# Nanobody mutations at the interface with a winged helix-turn-helix protein

The target was a bacterial winged helix-turn-helix domain-containing protein.

Target sequence: MSQCERLLARLKRGPITPLEAWSELGIYRLGARVYDLKEQGHEITKELVSVTNRMGEECRVAQYTLLRRQGRAAQ

Starting nanobody, numbered sequentially along the chain: QVQLQESGGGLVQAGGSLRLSCAASGQSISDYVIGWFRQAPGKEREFVALIALSLDKPYYADSVQGRFTISRDNAETTVYLQMNSLKPEDTAVYYCAAFEFDLEDSDPQEDYWGQGTQVTVSS

Structure prediction before any mutation:
Amino acid sequence: MSQCERLLARLKRGPITPLEAWSELGIYRLGARVYDLKEQGHEITKELVSVTNRMGEECRVAQYTLLRRQGRAAQ
Amino acid sequence: QVQLQESGGGLVQAGGSLRLSCAASGQSISDYVIGWFRQAPGKEREFVALIALSLDKPYYADSVQGRFTISRDNAETTVYLQMNSLKPEDTAVYYCAAFEFDLEDSDPQEDYWGQGTQVTVSS
Repeated sequence: MSQCERLLARLKRGPITPLEAWSELGIYRLGARVYDLKEQGHEITKELVSVTNRMGEECRVAQYTLLRRQGRAAQ
Repeated sequence: QVQLQESGGGLVQAGGSLRLSCAASGQSISDYVIGWFRQAPGKEREFVALIALSLDKPYYADSVQGRFTISRDNAETTVYLQMNSLKPEDTAVYYCAAFEFDLEDSDPQEDYWGQGTQVTVSS
């Protein structure tokens, strides 16, 4: 499977950060792969979240979420 | 700016071991990710191993898992690849790479590559 195929499958299970993409999928350019998926028509949002690194320091990392276009009715 | 100097390549018999070194020189690189890639003749360059300096967590390609170990020198920005149980299919030019990586940007801002070092595993 390509990196984009692996990333898309993983995003369907939940949000992903660069370190998760690296360790789980071998993707070190997560932003570029997200760009490619957006060009394929997928809706993906980015936000910054705080995590604690193994040194105990707080870091801000990107987190990407695949938006599913169904299941959310206009109220 | 970062310059990378690889060393440790050579000829080894199958089942043998080699240790590659990658010395990074330049400005302080607290956010860098350093690793190894390889390219065999007629094949695309492929990922071998990476280590994020801030996390001390290595990552390996499936084909080398359990045989190769990436590590670093705590006092310097030198990264090592210990290659054990070498196979003829490990024969390739091995490239050190360094990525200036800001986790908020999700991609490296700059990437730097060494010249490569040949590893040849004979049967």

All structures, and all gains and losses in binding, were computational estimates rather than measurements.

## CDR2 and the far end of CDR3

Round 1 combined L50G and L55F in CDR2. Leu50 had rested against target Trp22 and Tyr28, and Leu55 against target Leu19. Predicted binding was improved, and the variant became the running best. The nanobody shifted: Phe55 reached target Leu19, Val51 and Asn53, framework Phe47 met target Trp22, and Ser54 formed a backbone hydrogen bond with target Arg54. Removing the side chain at position 50 may have allowed this repositioning, although neither mutation was tested alone.

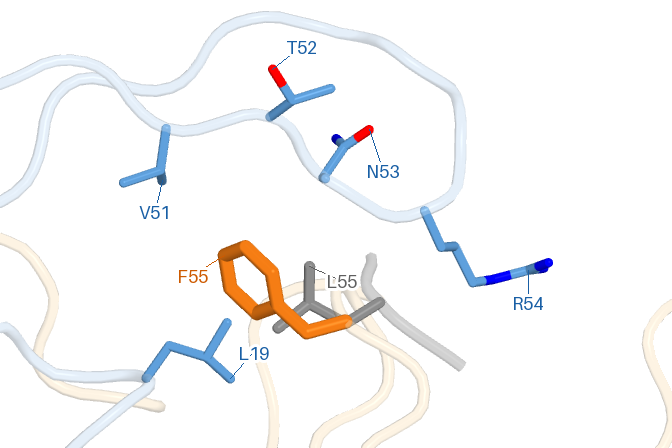
L55F, with the old side chain in gray, the new one in orange, and target residues including Leu19, Val51 and Asn53 in blue. The close-ups each come from a single predicted structure, whose polar contacts are dashed; a bond that most other predictions lack is treated as absent in the text.

In round 2, D56K and D111Q replaced Asp56, which lay against target Arg54, and Asp111, which formed a salt bridge with target Arg29. The variant was predicted to bind much more weakly and was discarded. It could not be placed reliably on the target, plausibly because both arginines lost an acidic partner and Lys56 introduced repulsion.

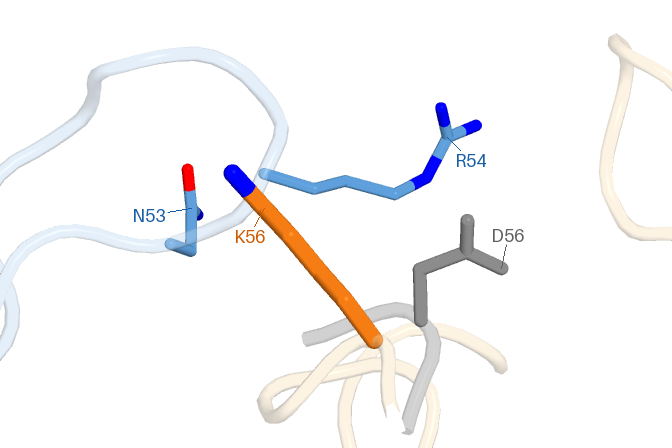
D56K near target Asn53 and Arg54, with the variant superimposed on the earlier pose.

Round 3 made S106G and P108V in CDR3, where neither residue held a steady target contact in the running best. Predicted binding was improved, and both mutations were carried forward. In a shifted pose, Gly106 and Val108 formed backbone-to-backbone hydrogen bonds with target Leu30 and Tyr28, respectively. Val108 also leaned on target Tyr28 and bonded through its backbone to target Arg29. Valine supplies an amide hydrogen that proline lacks, and glycine allows unusual backbone angles, so together they may have fitted the loop to the target's main chain.

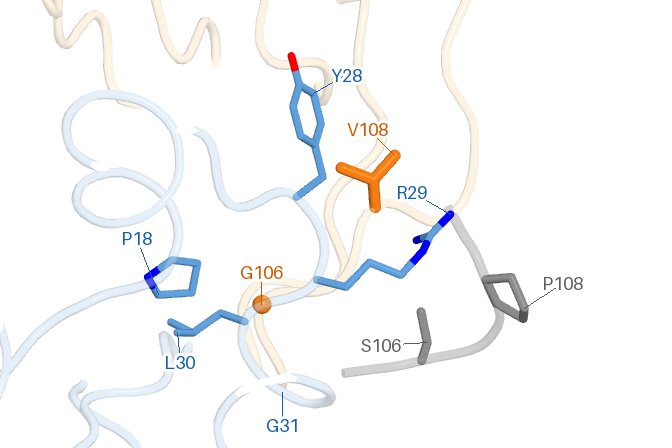
S106G and P108V beside target Tyr28, Arg29 and Leu30, with the old binder superimposed on the new pose.

## Around target Trp22 and the Leu30 helix

Round 4 joined the reversions G50L and F55L with D107N. Gly50 had only grazed target Trp22, while Phe55 covered target Val51, Thr52, Asn53 and Cys59. Asp107 had touched target Arg29 and hydrogen-bonded to the target backbone at Leu30 and Gly31. Predicted binding was reduced, so the running best stood. Leu50 contacted target Trp22 while Phe47 lost it, suggesting competition for the ring. Leu55 made only marginal contacts, and Asn107 lacked the bond to target Leu30, so the cause could have been shared.

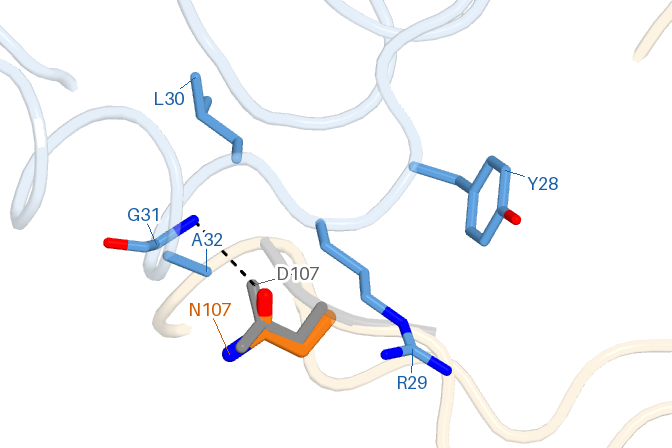
D107N beside target Arg29, Leu30 and Gly31.

Round 5 repeated F55L and D107N, now with F101M, at a residue that had contacted target Leu19 and Trp22. This design was predicted to bind more tightly and became the running best. Met101 kept those contacts and added target Pro18, Leu55 met target Asn53, and Asn107 bonded to the target backbone from Leu30 to Ala32. Flexible methionine may have suited this hydrophobic patch, but the contrast with round 4 could have reflected Met101, the retained Gly50, or both.

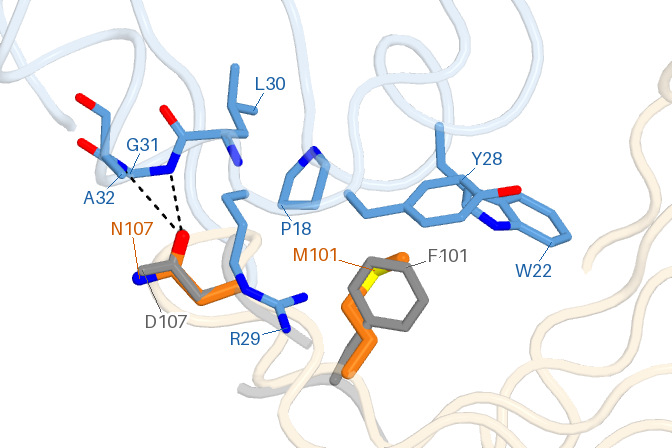
D107N and F101M with target Pro18, Trp22 and the stretch from Tyr28 to Ala32.

Round 6 paired L53Q with G106V. Leu53 had brushed target Arg54, and Gly106 had shared a backbone hydrogen bond with target Leu30. Predicted binding was sharply reduced, and the pair was dropped. No dependable model of the complex emerged. A branched valine may have been unable to adopt the glycine's conformation, though an effect of Gln53 could not be excluded.

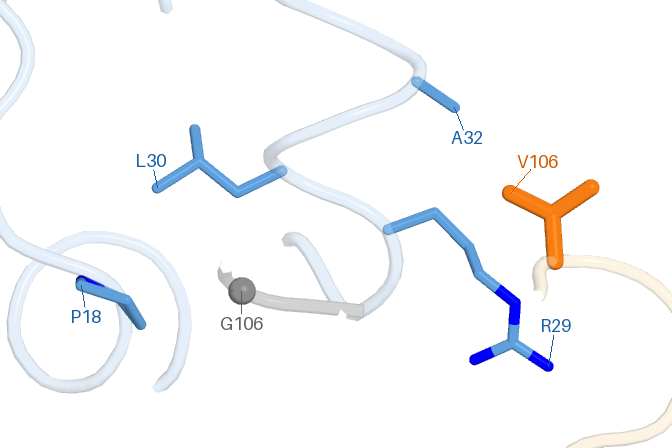
G106V near target Pro18, Arg29 and Leu30, with the variant overlaid on the earlier pose.

Round 7 introduced D56G, Y59K and N107Y. Asp56 had lightly touched target Arg54, Tyr59 had lain on target Leu19 and Ser23, and Asn107 had engaged target Arg29 and the backbone just beyond it. The variant was predicted to bind far more weakly and was not kept. Its binding mode was uncertain. Tyrosine was probably too large to reproduce the asparagine's hydrogen bonds, and the other mutations made CDR2 more positive near a target arginine.

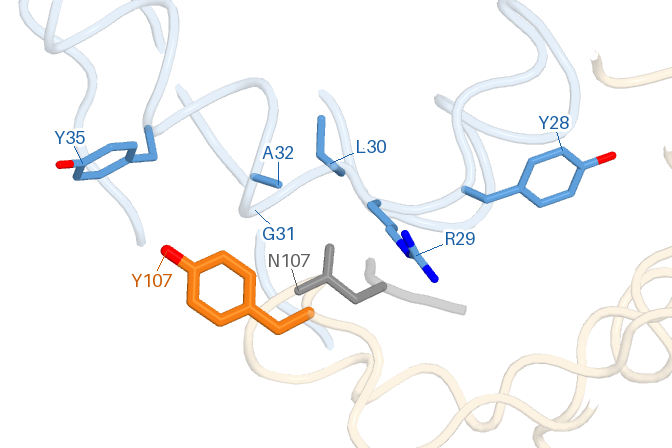
N107Y beside target Arg29, Gly31, Ala32 and Tyr35.

## CDR2 and its CDR1 neighbors

Round 8 tested L53M alone, at a residue in marginal contact with target Arg54. Predicted binding was improved, and Met53 entered the running best. The methionine's own contact remained marginal, but binder Asp56 gained a salt bridge with the same arginine. The benefit was therefore probably indirect, perhaps arising from a small adjustment of CDR2.

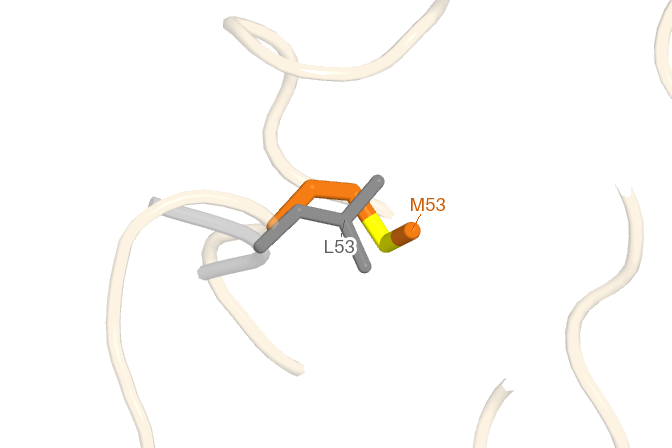
L53M, with no target residue close enough to be drawn.

In round 9, G35Y and G50D gave side chains to two glycines at the edge of target Trp22. Predicted binding was greatly reduced, and both glycines were retained. The complex could not be modelled with confidence. A bulky ring may have crowded the tryptophan, and burying a carboxylate beside it would likely have been costly.

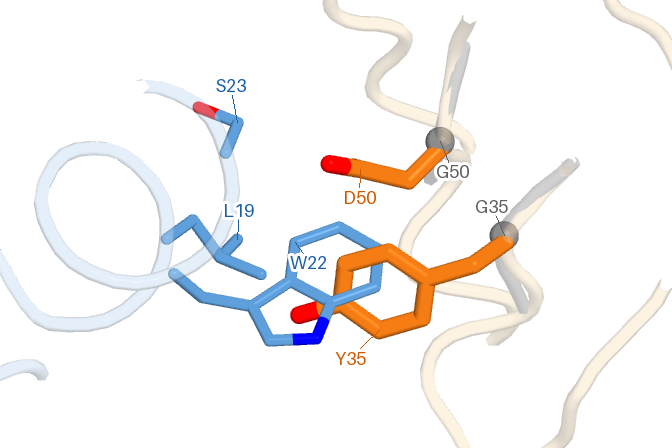
G35Y and G50D near target Leu19, Trp22 and Ser23, with the variant placed in the earlier pose.

## The target's strands and adjoining loops

Round 10 combined Y59I, D105E and V108I. Tyr59 had contacted target Leu19, the Asp105 backbone had bonded to target Gly31 and Tyr64, and Val108 had engaged target Tyr28 and Arg29. The design was predicted to bind much more weakly and was set aside. Most contacts survived, and Glu105 even added a salt bridge with target Lys46. However, the hydrogen bonds from binder positions 107 and 108 to target Leu30 and Arg29, respectively, disappeared, hinting that the larger side chains disturbed a close-fitting loop.

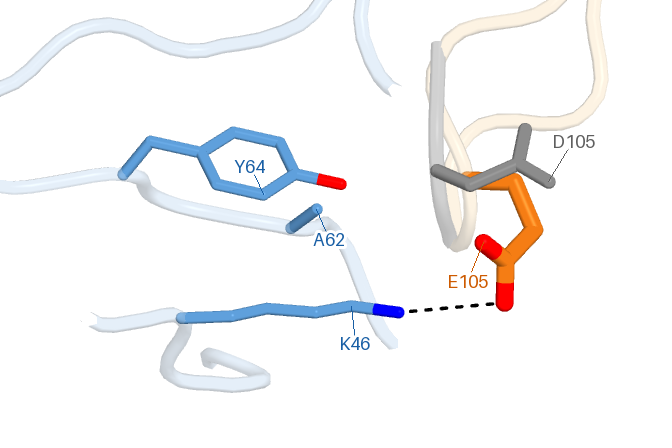
D105E with target Lys46, Ala62 and Tyr64.

Round 11 made M53D, S54Y and V108M. Met53 had skimmed target Arg54, Ser54 had paired with that residue's backbone, and Val108 had held target Tyr28 and Arg29. Predicted binding was strongly reduced, leaving the running best in place. No trustworthy pose was obtained. Bulkier residues may have upset the backbone bonds of both CDR2 and CDR3, outweighing any attraction between Asp53 and target Arg54.

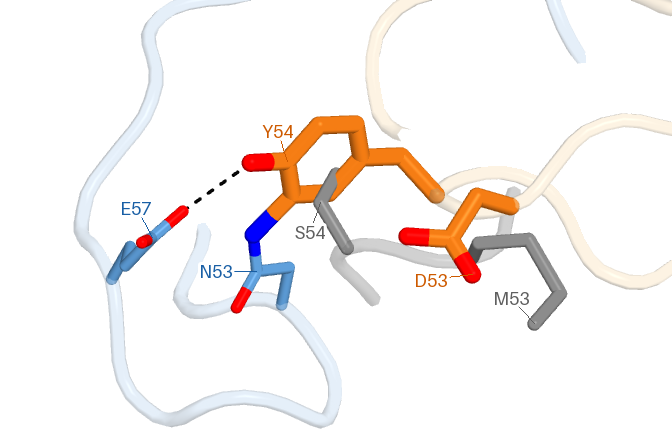
S54Y and M53D near target Asn53 and Glu57.

Round 12 coupled M53E, at the fringe of target Arg54, with E104I. Glu104 had lain along target Leu48 and Arg60, its backbone bonded to target Lys46. The variant was predicted to bind far more weakly and was rejected. Its placement was unresolved, so the cause was unclear, although isoleucine may have been a poor replacement for a long acidic side chain near basic residues.

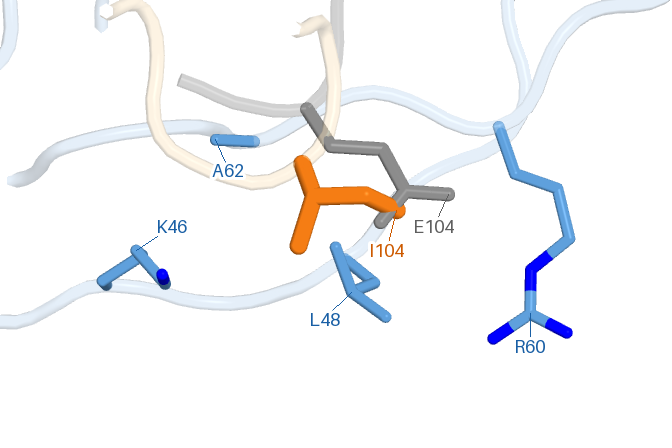
E104I among target Lys46, Leu48, Arg60 and Ala62.

Round 13 changed the same glutamate through E104Q, alongside I34Y and Q109E. Ile34 and Gln109 had made glancing contacts with target Trp22 and Arg29, respectively. Predicted binding was greatly reduced, and none of the mutations was kept. Gln104 retained target Lys46 and Leu48 but lost Arg60, consistent with a role for the negative charge. Binder Val33, Phe37 and Phe47 also lost contacts along the target's Trp22 helix, possibly because Tyr34 disturbed that face of the nanobody.

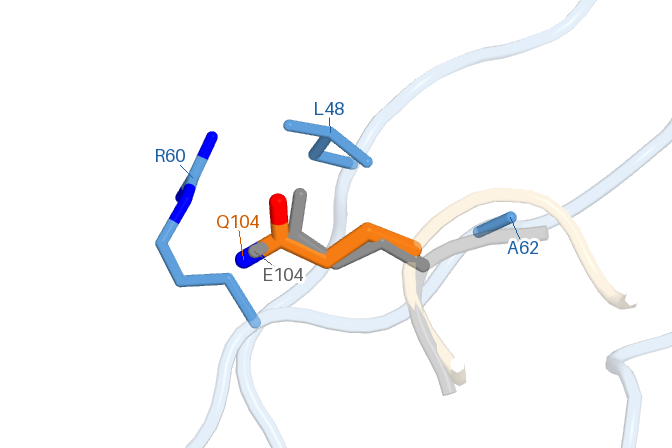
E104Q beside target Leu48, Arg60 and Ala62.

## The hydrophobic surface at target Leu19, Trp22 and Tyr28

In round 14, G35M and L55N replaced a glycine that scarcely reached target Trp22 and a leucine resting on target Asn53. The design was predicted to bind more weakly and was not adopted. Met35 contacted target Trp22 and Tyr28, but Asn55 made little contact, and binder Val33, Phe37 and Phe47 parted from target Leu19, Trp22 and Ser23, respectively. Filling the space at position 35 may have displaced existing interactions.

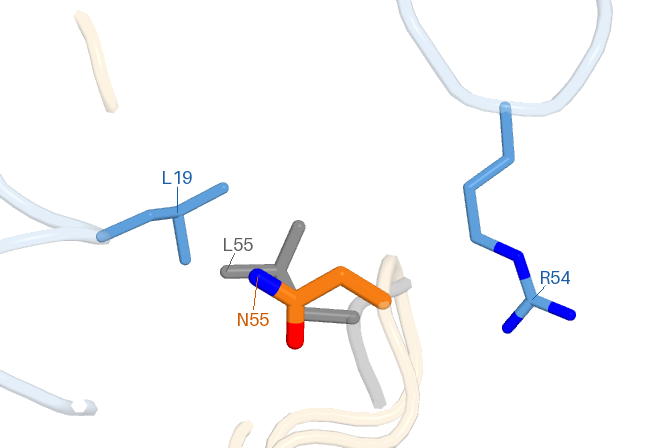
L55N near target Leu19 and Arg54, with the old binder overlaid on the new pose.

Round 15 combined the reversion M53L, near target Arg54, with F99G, which removed a ring lying against target Trp22 and Tyr28. Predicted binding was sharply reduced, and the running best stood. Gly99 had no stable contact, and Val108 lost its hydrogen bond to target Arg29. Because exchanging leucine and methionine at position 53 had a smaller effect in round 8, loss of the aromatic ring probably accounted for much of the decline.

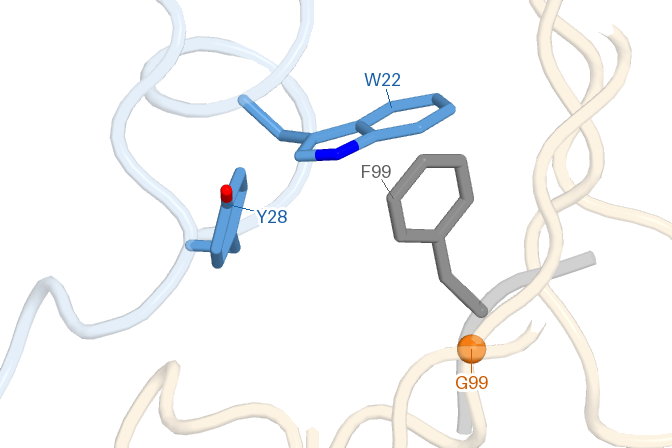
F99G beside target Trp22 and Tyr28.

Round 16 introduced I34V, Y59P and L103M. Ile34 had grazed target Trp22 and Tyr59 had touched target Leu19, while Leu103 had sat against target Leu19 and Val61 with a backbone bond to Ala62. The variant was predicted to bind much more weakly and was discarded. Met103 preserved the leucine's contacts, but CDR2 rearranged: Pro59 met target Ser23, and Met53 took over target Asn53 and Arg54 from binder Ser54, Leu55 and Asp56. Backbone strain from the proline was one possible cause.

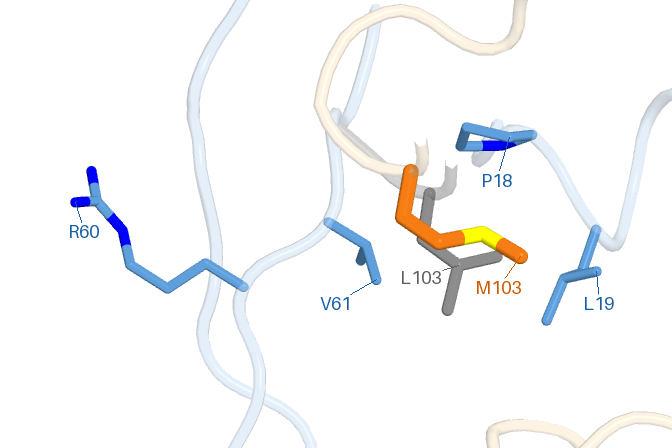
L103M with target Pro18, Leu19, Arg60 and Val61.

Round 17 made V33T and Y59F. Both original residues had contacted target Leu19, and Val33 had also touched target Trp22. Predicted binding was strongly reduced, so neither mutation was retained. Phe59 extended to target Trp22 and Ser23, but Thr33 lost target Leu19, Met101 lost target Pro18, and the Asp56 salt bridge broke. A hydroxyl at position 33 may have been unwelcome in this nonpolar patch, although removing the one at position 59 could also have mattered.

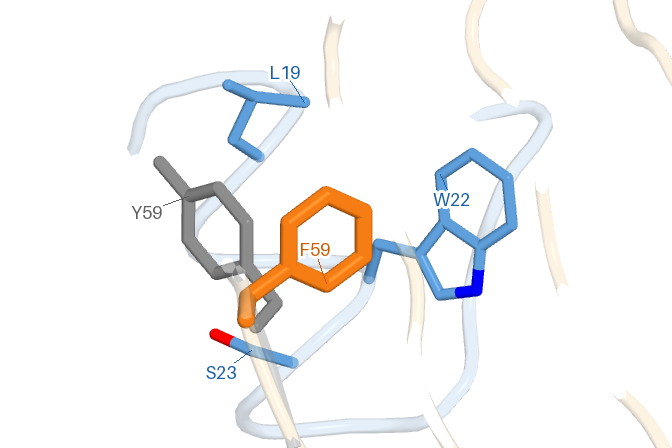
Y59F beside target Leu19, Trp22 and Ser23, with the old binder placed in the new pose.

Round 18 brought together G50R, D56Y and L103D. Gly50 had bordered target Trp22, Asp56 had formed a salt bridge with target Arg54, and Leu103 had engaged target Leu19, Val61 and Ala62. The variant was predicted to bind far more weakly and was dropped. No reliable arrangement was found, plausibly because charges entered hydrophobic sites while a favorable ion pair was removed.

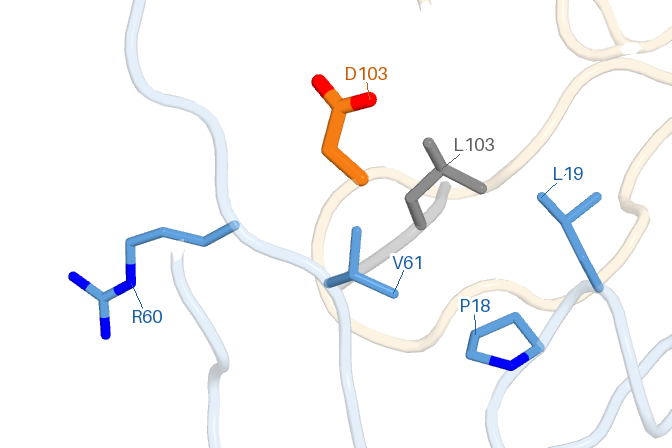
L103D near target Leu19 and Val61, with the variant superimposed on the earlier pose.

## The interface as a whole

The best design overall came from round 8 and was predicted to bind much more tightly than the starting nanobody. It carried L50G, L53M, F101M, S106G, D107N and P108V, with position 55 returned to leucine.

Final sequence: QVQLQESGGGLVQAGGSLRLSCAASGQSISDYVIGWFRQAPGKEREFVAGIAMSLDKPYYADSVQGRFTISRDNAETTVYLQMNSLKPEDTAVYYCAAFEMDLEDGNVQEDYWGQGTQVTVSS

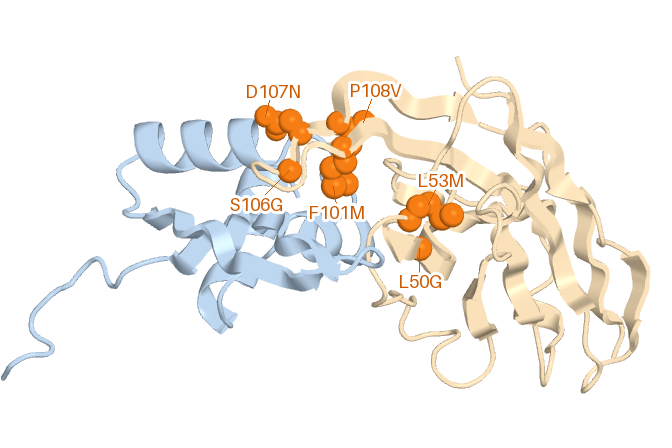
The final complex, with the target in pale blue, the binder in pale orange, and side chains that differ from the start as orange spheres.

The predictions favored a hydrophobic cradle for target Pro18, Leu19, Trp22 and Tyr28. The nanobody supplied it through aromatic Phe37, Phe47, Tyr59 and Phe99, compact Val33 and Ala52, and flexible Met101, while Gly35 and Gly50 appeared to leave room for the target's tryptophan.

They also favored a CDR3 able to hydrogen-bond along the target backbone from Tyr28 to Gly31, using Asp105, a pliable Gly106, a small polar Asn107 and a modestly sized, nonpolar Val108. Against the target's strands, the preferred residues were hydrophobic Leu103 and acidic Glu104. Target Arg54 was best served by the binder's Ser54 backbone and its acidic Asp56 and Glu76, with Met53 apparently helping indirectly.

The predictions argued against filling positions 35 and 50, removing the ring at 99, enlarging residues 105 to 108, placing polar groups in the cradle, or giving up the acids at 56 and 104. Since nearly all mutations were tested in groups, these preferences remained inferences. Across the rounds, a new side-chain contact did not rescue predicted binding when the CDR3 hydrogen bonds to target Arg29 or Leu30 were lost.